The target is CheX, a chemotaxis protein from Verrucomicrobiota, and the sequence used here may be only one domain of it. CheX proteins belong to the signalling system that steers bacterial swimming, where they remove phosphate from the response regulator CheY. Every structure and every outcome described below was computed, and nothing was measured in a laboratory.

Target sequence: MEETILKIFAQSITRYFATVSGGEATLGTPYLSAGNESVAYDFSAVIGITGSHRGNIYYTAPREKLHALLPLIGEREPDDRLCAELVGEITNTISGNAREQLGGGFMISTPFIVEGSPLNIHTARDTTCYILPVSWNNHRSRVLVSLQQTSAST

The site combines several kinds of surface. Strand residues V46, I47, G48, F112 and V114 offer mostly nonpolar contact, with the aromatic ring of F112 near the middle. N56 and Y58, on a neighbouring strand, can form hydrogen bonds. The loops S109 to P111 and L119 to A124 border the site, and charge is supplied by R54, E85 and E115.

The binder is a small protein of 70 residues, and it was the first working design.

Starting binder sequence: MFIYRVKARNIKEAIERAIEQAKERGQPTDGLRVDLEIASRSVSRDFGRPVEWVVEYDPDRDTATIRLAQ

Co-folded model of the target and the binder:
Amino acid sequence: MEETILKIFAQSITRYFATVSGGEATLGTPYLSAGNESVAYDFSAVIGITGSHRGNIYYTAPREKLHALLPLIGEREPDDRLCAELVGEITNTISGNAREQLGGGFMISTPFIVEGSPLNIHTARDTTCYILPVSWNNHRSRVLVSLQQTSAST
Amino acid sequence: MFIYRVKARNIKEAIERAIEQAKERGQPTDGLRVDLEIASRSVSRDFGRPVEWVVEYDPDRDTATIRLAQ
Repeated sequence: MEETILKIFAQSITRYFATVSGGEATLGTPYLSAGNESVAYDFSAVIGITGSHRGNIYYTAPREKLHALLPLIGEREPDDRLCAELVGEITNTISGNAREQLGGGFMISTPFIVEGSPLNIHTARDTTCYILPVSWNNHRSRVLVSLQQTSAST
Repeated sequence: MFIYRVKARNIKEAIERAIEQAKERGQPTDGLRVDLEIASRSVSRDFGRPVEWVVEYDPDRDTATIRLAQ
């Protein structure tokens, strides 16, 4: 995975938090997933990518982070359904922002949501998955990017 | 909203069994099949034995939520 793609996703998540809160998220140094480690928080969304690239984009966040964000987008009574919807919306937004720079061949699925802290997210041994740590308002979350180019041949 | 309660060892298997139930009920499966393809690219916790999952699918939003049953 090229450094450029990681920068695009870093910009995408930063843009999301600036838009919804007016505040900035703090980004950690991206790193490769070691595997065999739990990387999921309470809510995770997964988006499939096809076309020019193939793989998955993930966003995972603790319940308390999503509870803090929900009022900022007009939801004053947070619950688990709204948290699941929000984590899906965040993942969809950052993928869409990335597509603006990666082009129309970057095809995005609708997200599916996984609830539960004991879930492990790993990639297959033959793929790479970068983890981008995100901190906003002292809440941690993660963007995971596992992509390969599929149309490198012409 | 469609709700499927299934026994499965992992998320991929849970989606597979939800698709089976959807077929039996005559409900749409296309969105869940996309979710299955996505889940097949990931490794999730495998319990080594079937446990109960809840798969909720909203055909209007084309979204699914997957969790362990309480």

In its predicted complex, the binder met the target in three ways. From its helices, I11 lay against the target's V114, D35 against F112, and I38 against V46, G48 and F112, while E37 formed a salt bridge with R54. In the loop after the second helix, S42 hydrogen-bonded to N56 and Y58, and V43 paired backbone to backbone with H122. The binder's third strand ran beside the target's, with A64 and I66 forming backbone hydrogen bonds to I113 and E115. Each step below compares a variant with the working design of that moment.

The first step was S42Q+A64P, in the loop and the third strand, and it scored far below the working design, which stayed as it was. S42 had hydrogen-bonded to the target's N56 and Y58; Q42 kept only the bond to Y58, and also lay against that ring. P64 still made the backbone bond to I113 that A64 had made. Elsewhere, the salt bridge between the binder's E37 and the target's R54 disappeared. Losing that charge pair may have contributed, but the contacts do not say which replacement did the harm.

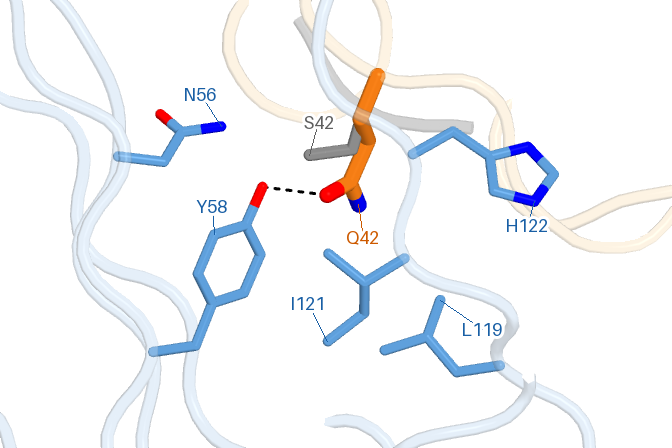
Close-up of S42Q, with the old side chain in gray, the new one in orange and the target's N56, Y58, L119, I121 and H122 in blue. Throughout, dashed lines are the polar contacts of just the one model drawn; only those that persist from model to model count as bonds in the text.

Next came A39E+R61L, one replacement on the second helix and one in a loop. It was expected to hurt badly, so neither was carried forward. A39 had made only slight contact with F112, whereas E39 lay against A124 and formed a backbone pair with H122. R61 had held a salt bridge with the target's E85, and L61, having no charge, found no steady partner. The whole binder also moved on the target, and I11 and D35 lost their earlier contacts. With so much changing at once, the result cannot be pinned on either residue.

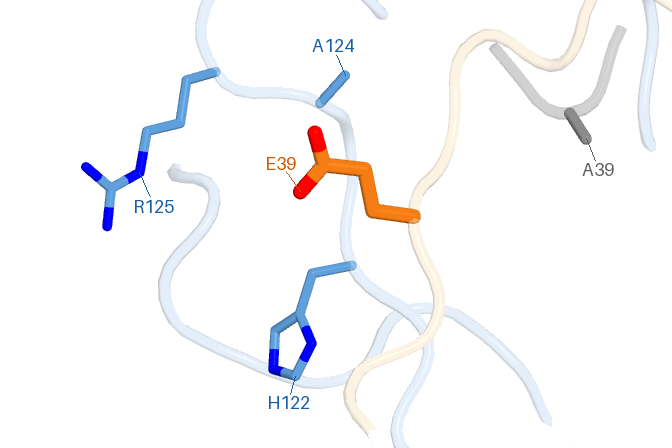
Close-up of A39E, the old binder laid onto the new pose, with the target's H122, A124 and R125.

The step A39S+I66V+R67Q touched the second helix once and the third strand twice. It scored far below the working design, which was kept. Before the change, I66 lay on F112 and bonded through its backbone to I113 and E115, while R67 rested against E115. Afterwards the predicted complex was too uncertain for any of the three new contacts to be read. One plausible factor is that Q67 lacks the positive charge that R67 had placed near the acidic E115, but the three replacements were never separated.

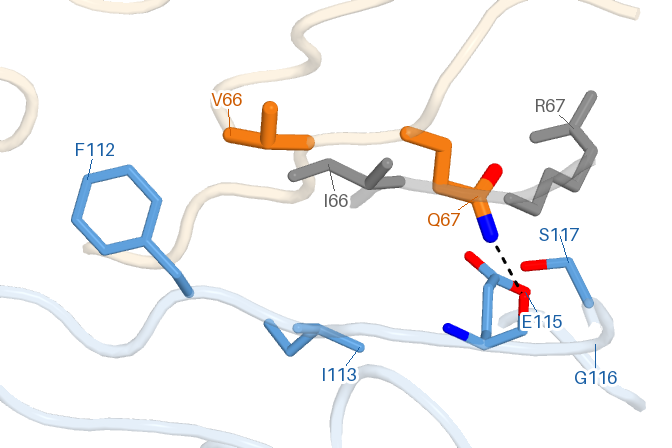
Close-up of I66V and R67Q, with the target's F112, I113, E115, G116 and S117.

I38F+A64K paired a helix position with a strand position, and it too was expected to hurt badly; the working design did not change. I38 had touched V46, G48 and F112. F38 reached G48 and S109 instead, though its backbone still bonded to N56. K64 kept the backbone bond to I113 and added contacts with T110 and F112. A likely reason for part of the loss is that the bulkier phenylalanine fitted poorly where isoleucine had sat, giving up V46 and F112.

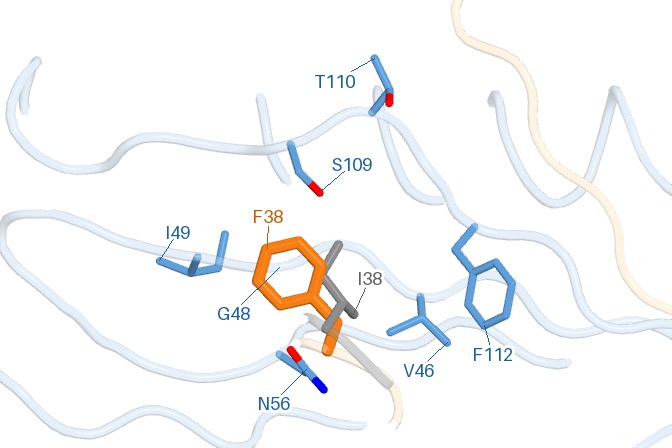
Close-up of I38F, with the target's V46, G48, I49, N56, S109, T110 and F112.

S42H+I66W placed larger aromatic side chains in the loop and on the third strand. It scored far below the working design, and both positions reverted. H42 lay against Y58 but lost the hydrogen bonds that S42 had made to N56 and Y58. W66 kept everything listed for I66: contact with F112 and backbone bonds to I113 and E115. The contacts therefore do not show whether tryptophan itself was a problem.

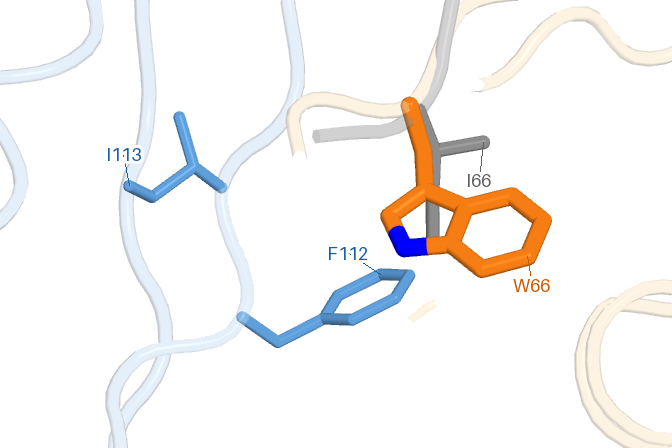
Close-up of I66W, with the target's F112 and I113.

D35L+R41S altered two positions on the second helix, and was expected to hurt badly, leaving the working design in place. L35 still lay on F112, as D35 had. R41 had touched R54, G55 and N56, with hydrogen bonds to N56 and to the backbone of G55, despite sitting near the like-charged R54. S41 bonded only to N56. Serine is much shorter than arginine, which probably explains the lost contact with G55, though not necessarily the whole drop.

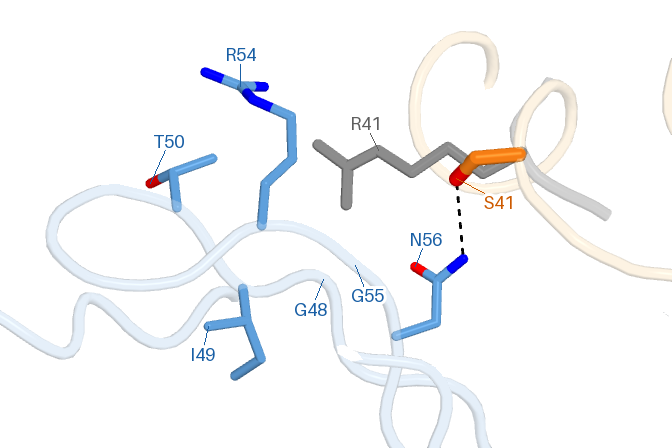
Close-up of R41S, with the target's G48, I49, T50, R54, G55 and N56.

I38F returned in the next step, this time as I38F+I66P. The pair scored far below the working design, which again went forward unaltered. I38 had filled the space by V46, G48 and F112, and I66 had paired through its backbone with I113 and E115. The new prediction was too unsure to reveal what F38 or P66 touched. Proline has no backbone N–H to give to a hydrogen bond, so it was probably a poor fit for a strand residue that relied on backbone pairing.

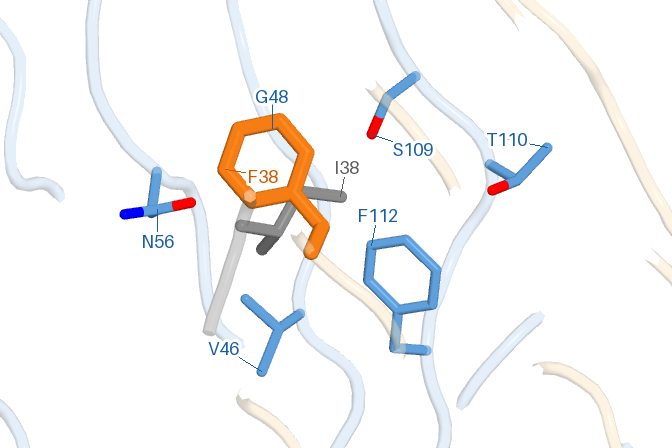
Close-up of I38F, with the target's V46, G48, N56, S109, T110 and F112.

V34T+F47Y changed a helix residue and a loop residue at the rim of the site. It was expected to help, and both replacements entered the working design. T34 made the same slight contact with S109 as V34 had. F47 had no steady partner, and Y47 only grazed P118. Both new side chains carry a hydroxyl group, but contacts this small do not explain the gain.

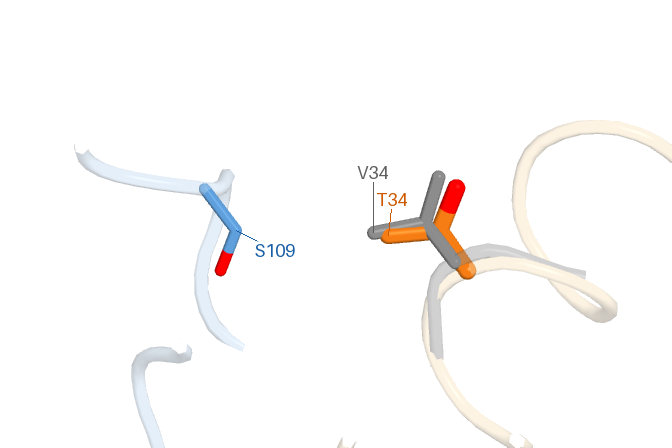
Close-up of V34T, with the target's S109.

From that new base, D35S+S44N+Y47R scored level with the working design, so it was not adopted. S35 kept the contact with F112 that D35 had made, and I11 and I15 now lay against F112 as well. N44 stayed near N120 but no longer touched P118, while R47 lightly touched P118, L119 and N120. The level result suggests that a negative charge at position 35 was not essential beside the nonpolar F112, although three replacements could have offset one another.

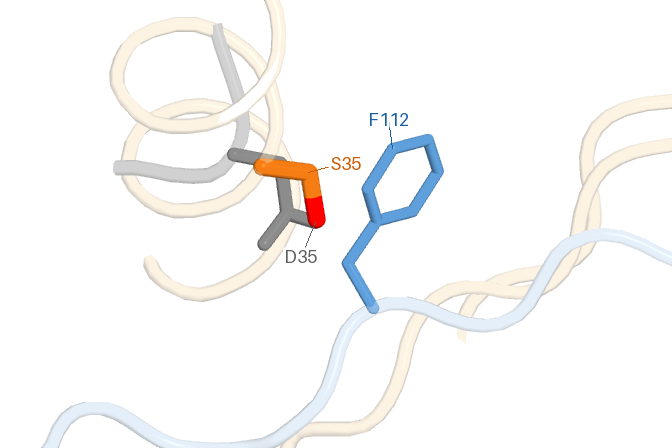
Close-up of D35S, with the target's F112.

I38F+D62N joined the helix to the start of the third strand. It scored below the working design, which was retained. As before, F38 met G48 and S109 rather than V46 and F112, while keeping its backbone bond to N56. D62 had bonded to T110 through both backbone and side chain, and N62 kept only the backbone bond. The poorer fit of the larger F38 is again a reasonable inference, but the lost side-chain bond may also have mattered.

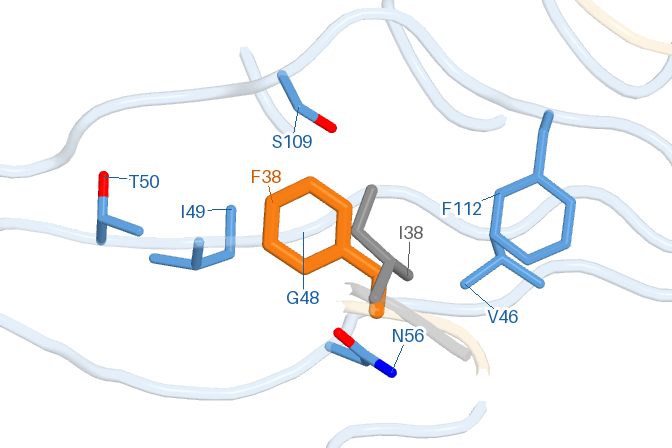
Close-up of I38F, with the target's V46, G48, I49, T50, N56, S109 and F112.

R61K+A64E altered charge at two positions, and the pair was expected to hurt, so neither was kept. R61 had paired with the acidic E85; K61 lost that partner and sat near R81, which has the same charge. E64 preserved the backbone bond to I113. Elsewhere, S42 lost its bond to N56 and D62 its backbone bond to T110. Repulsion between K61 and R81 may have added to the cost.

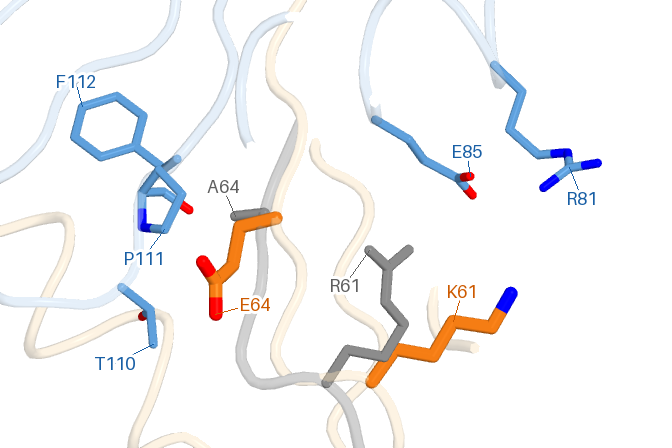
Close-up of A64E and R61K, with the target's R81, E85, T110, P111 and F112.

I38L+I66V exchanged nonpolar residues for other nonpolar residues. Even so, it scored far below the working design, and both isoleucines stayed. L38 still touched V46, G48 and F112 but lost the backbone bond to N56. V66 kept both its contact with F112 and its backbone pairing. Those modest differences do not account for so large a drop, nor do they show which replacement mattered more.

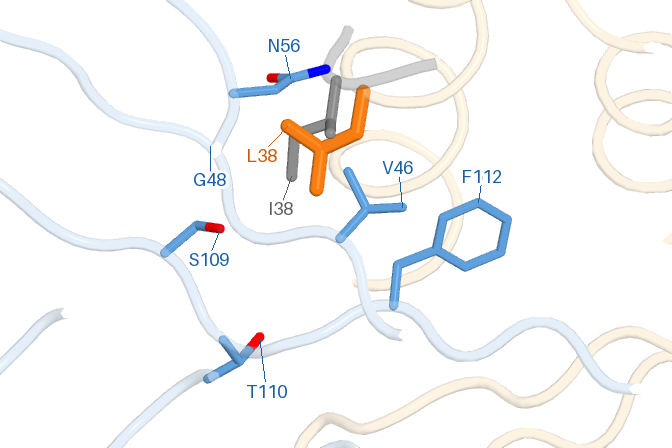
Close-up of I38L, with the target's V46, G48, N56, S109, T110 and F112.

R61L+T63S+A64T spanned the loop and the third strand. It scored about the same as the working design, which therefore remained. L61 lost the salt bridge with E85, S63 lost a slight contact with P111, and T64 kept the backbone bond to I113. The simplest inference is that the R61–E85 charge pair was not indispensable in this setting, unless another replacement made up for its loss.

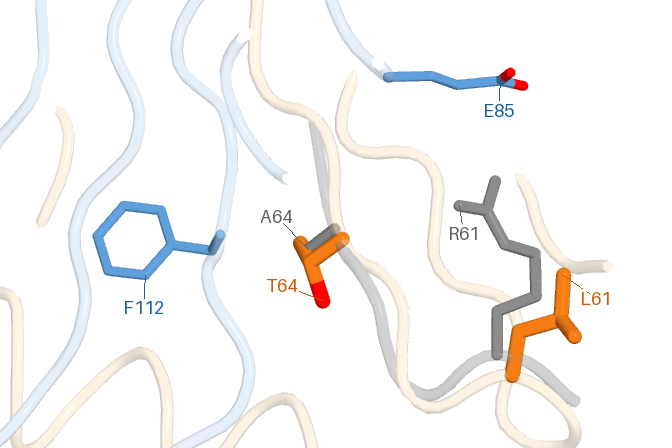
Close-up of A64T and R61L, with the target's E85 and F112.

D62S+A64E changed two nearby residues on the third strand. It was expected to hurt badly and was not carried forward. S62 lay against T110 but lost both hydrogen bonds that D62 had made to it. E64 kept its backbone partner, I113. The binder shifted on the target, and I38 gave up both F112 and its backbone bond to N56. That wider movement prevents a clean verdict on either replacement.

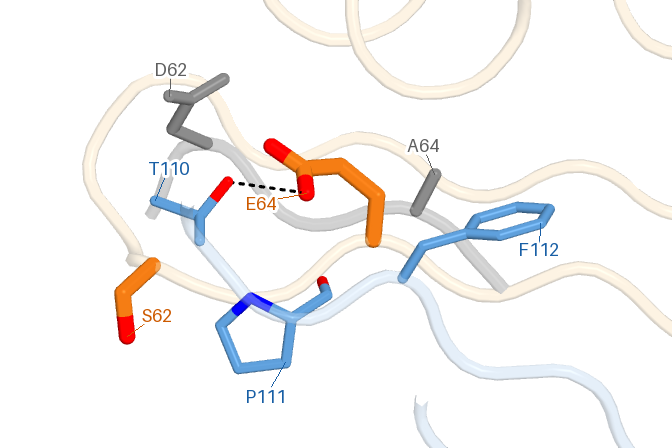
Close-up of A64E and D62S, with the target's T110, P111 and F112.

D35A+V43K+D62G covered the helix, the loop and the strand. It was expected to help, and all three replacements joined the working design. A35 still lay on F112, now accompanied by I11 and I15. K43 kept V43's contact with H122 and gained a backbone pair with it, while G62 kept the backbone bond to T110 without a side chain. There were losses too: S42's bonds to N56 and Y58, and R61's salt bridge with E85. Removing the charge of D35 probably made the surroundings of F112 more favourable to nonpolar contact, but the gain belongs to the three together.

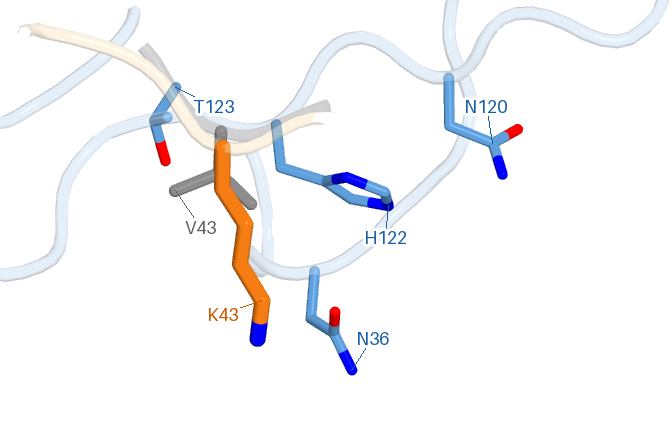
Close-up of V43K, with the target's N36, N120, H122 and T123.

R41Q+S42I replaced neighbouring residues at the end of the second helix and the start of the loop. It scored above the working design and took its place. R41 had bonded to the backbone of G55 while lying close to the like-charged R54. Q41 bonded to N56 and formed a backbone pair with A124. S42 had only grazed its neighbours, whereas I42 lay firmly against Y58. Relief from the repulsion between R41 and R54 is a plausible contribution, though the two replacements were not tested apart.

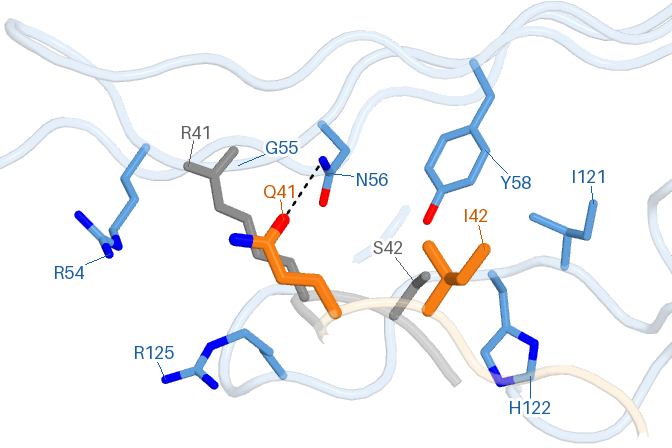
Close-up of R41Q and S42I, with the target's R54, G55, N56, Y58, I121, H122 and R125.

This last working design was the best overall. It differs from the starting binder by V34T, D35A, R41Q, S42I, V43K, F47Y and D62G, and is predicted to be far better, with a confidently modelled interface.

Final binder sequence: MFIYRVKARNIKEAIERAIEQAKERGQPTDGLRTALEIASQIKSRDYGRPVEWVVEYDPDRGTATIRLAQ

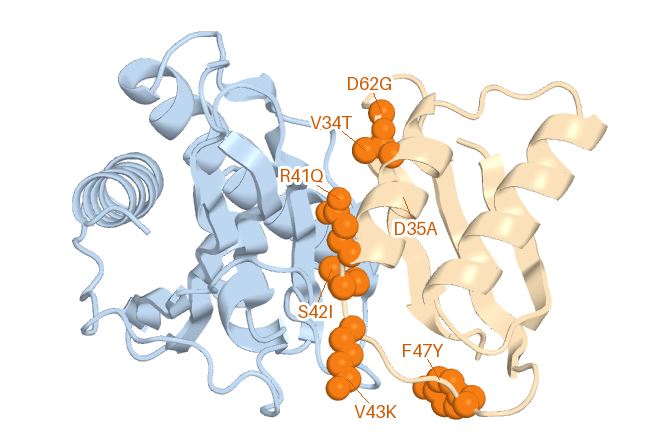
The whole final complex, with the target in pale blue, the binder in pale orange and the side chains that differ from the start shown as orange spheres.

For this target, the predictions favor a nonpolar helix face over F112, V46, I47 and G48. I38 is central to it: phenylalanine and leucine there always came with a lower score, though always alongside another replacement. I11 and I15 add nonpolar contact with F112. At position 35, small alanine appeared in a better design and serine in an equal one, so the original acid seems unnecessary.

The third strand should keep its backbone pairing with I113 and E115. I66 is the safest choice there, since valine, tryptophan and proline all appeared only in worse designs. At position 64, proline, lysine and glutamate did likewise, while threonine was tolerated in a combination. Position 62 seems to need its backbone bond to T110 more than a side chain, as glycine kept that bond in a better design.

Around the loop, the predictions favor uncharged Q41 near R54 and N56, nonpolar I42 against Y58, and K43 beside H122, with the credit shared among replacements made together. R61 can pair with E85, but that bridge looks helpful rather than essential. The things to avoid are bulk at position 38, replacements that disturb the pairing strand, and positive charge crowded against R54 or R81.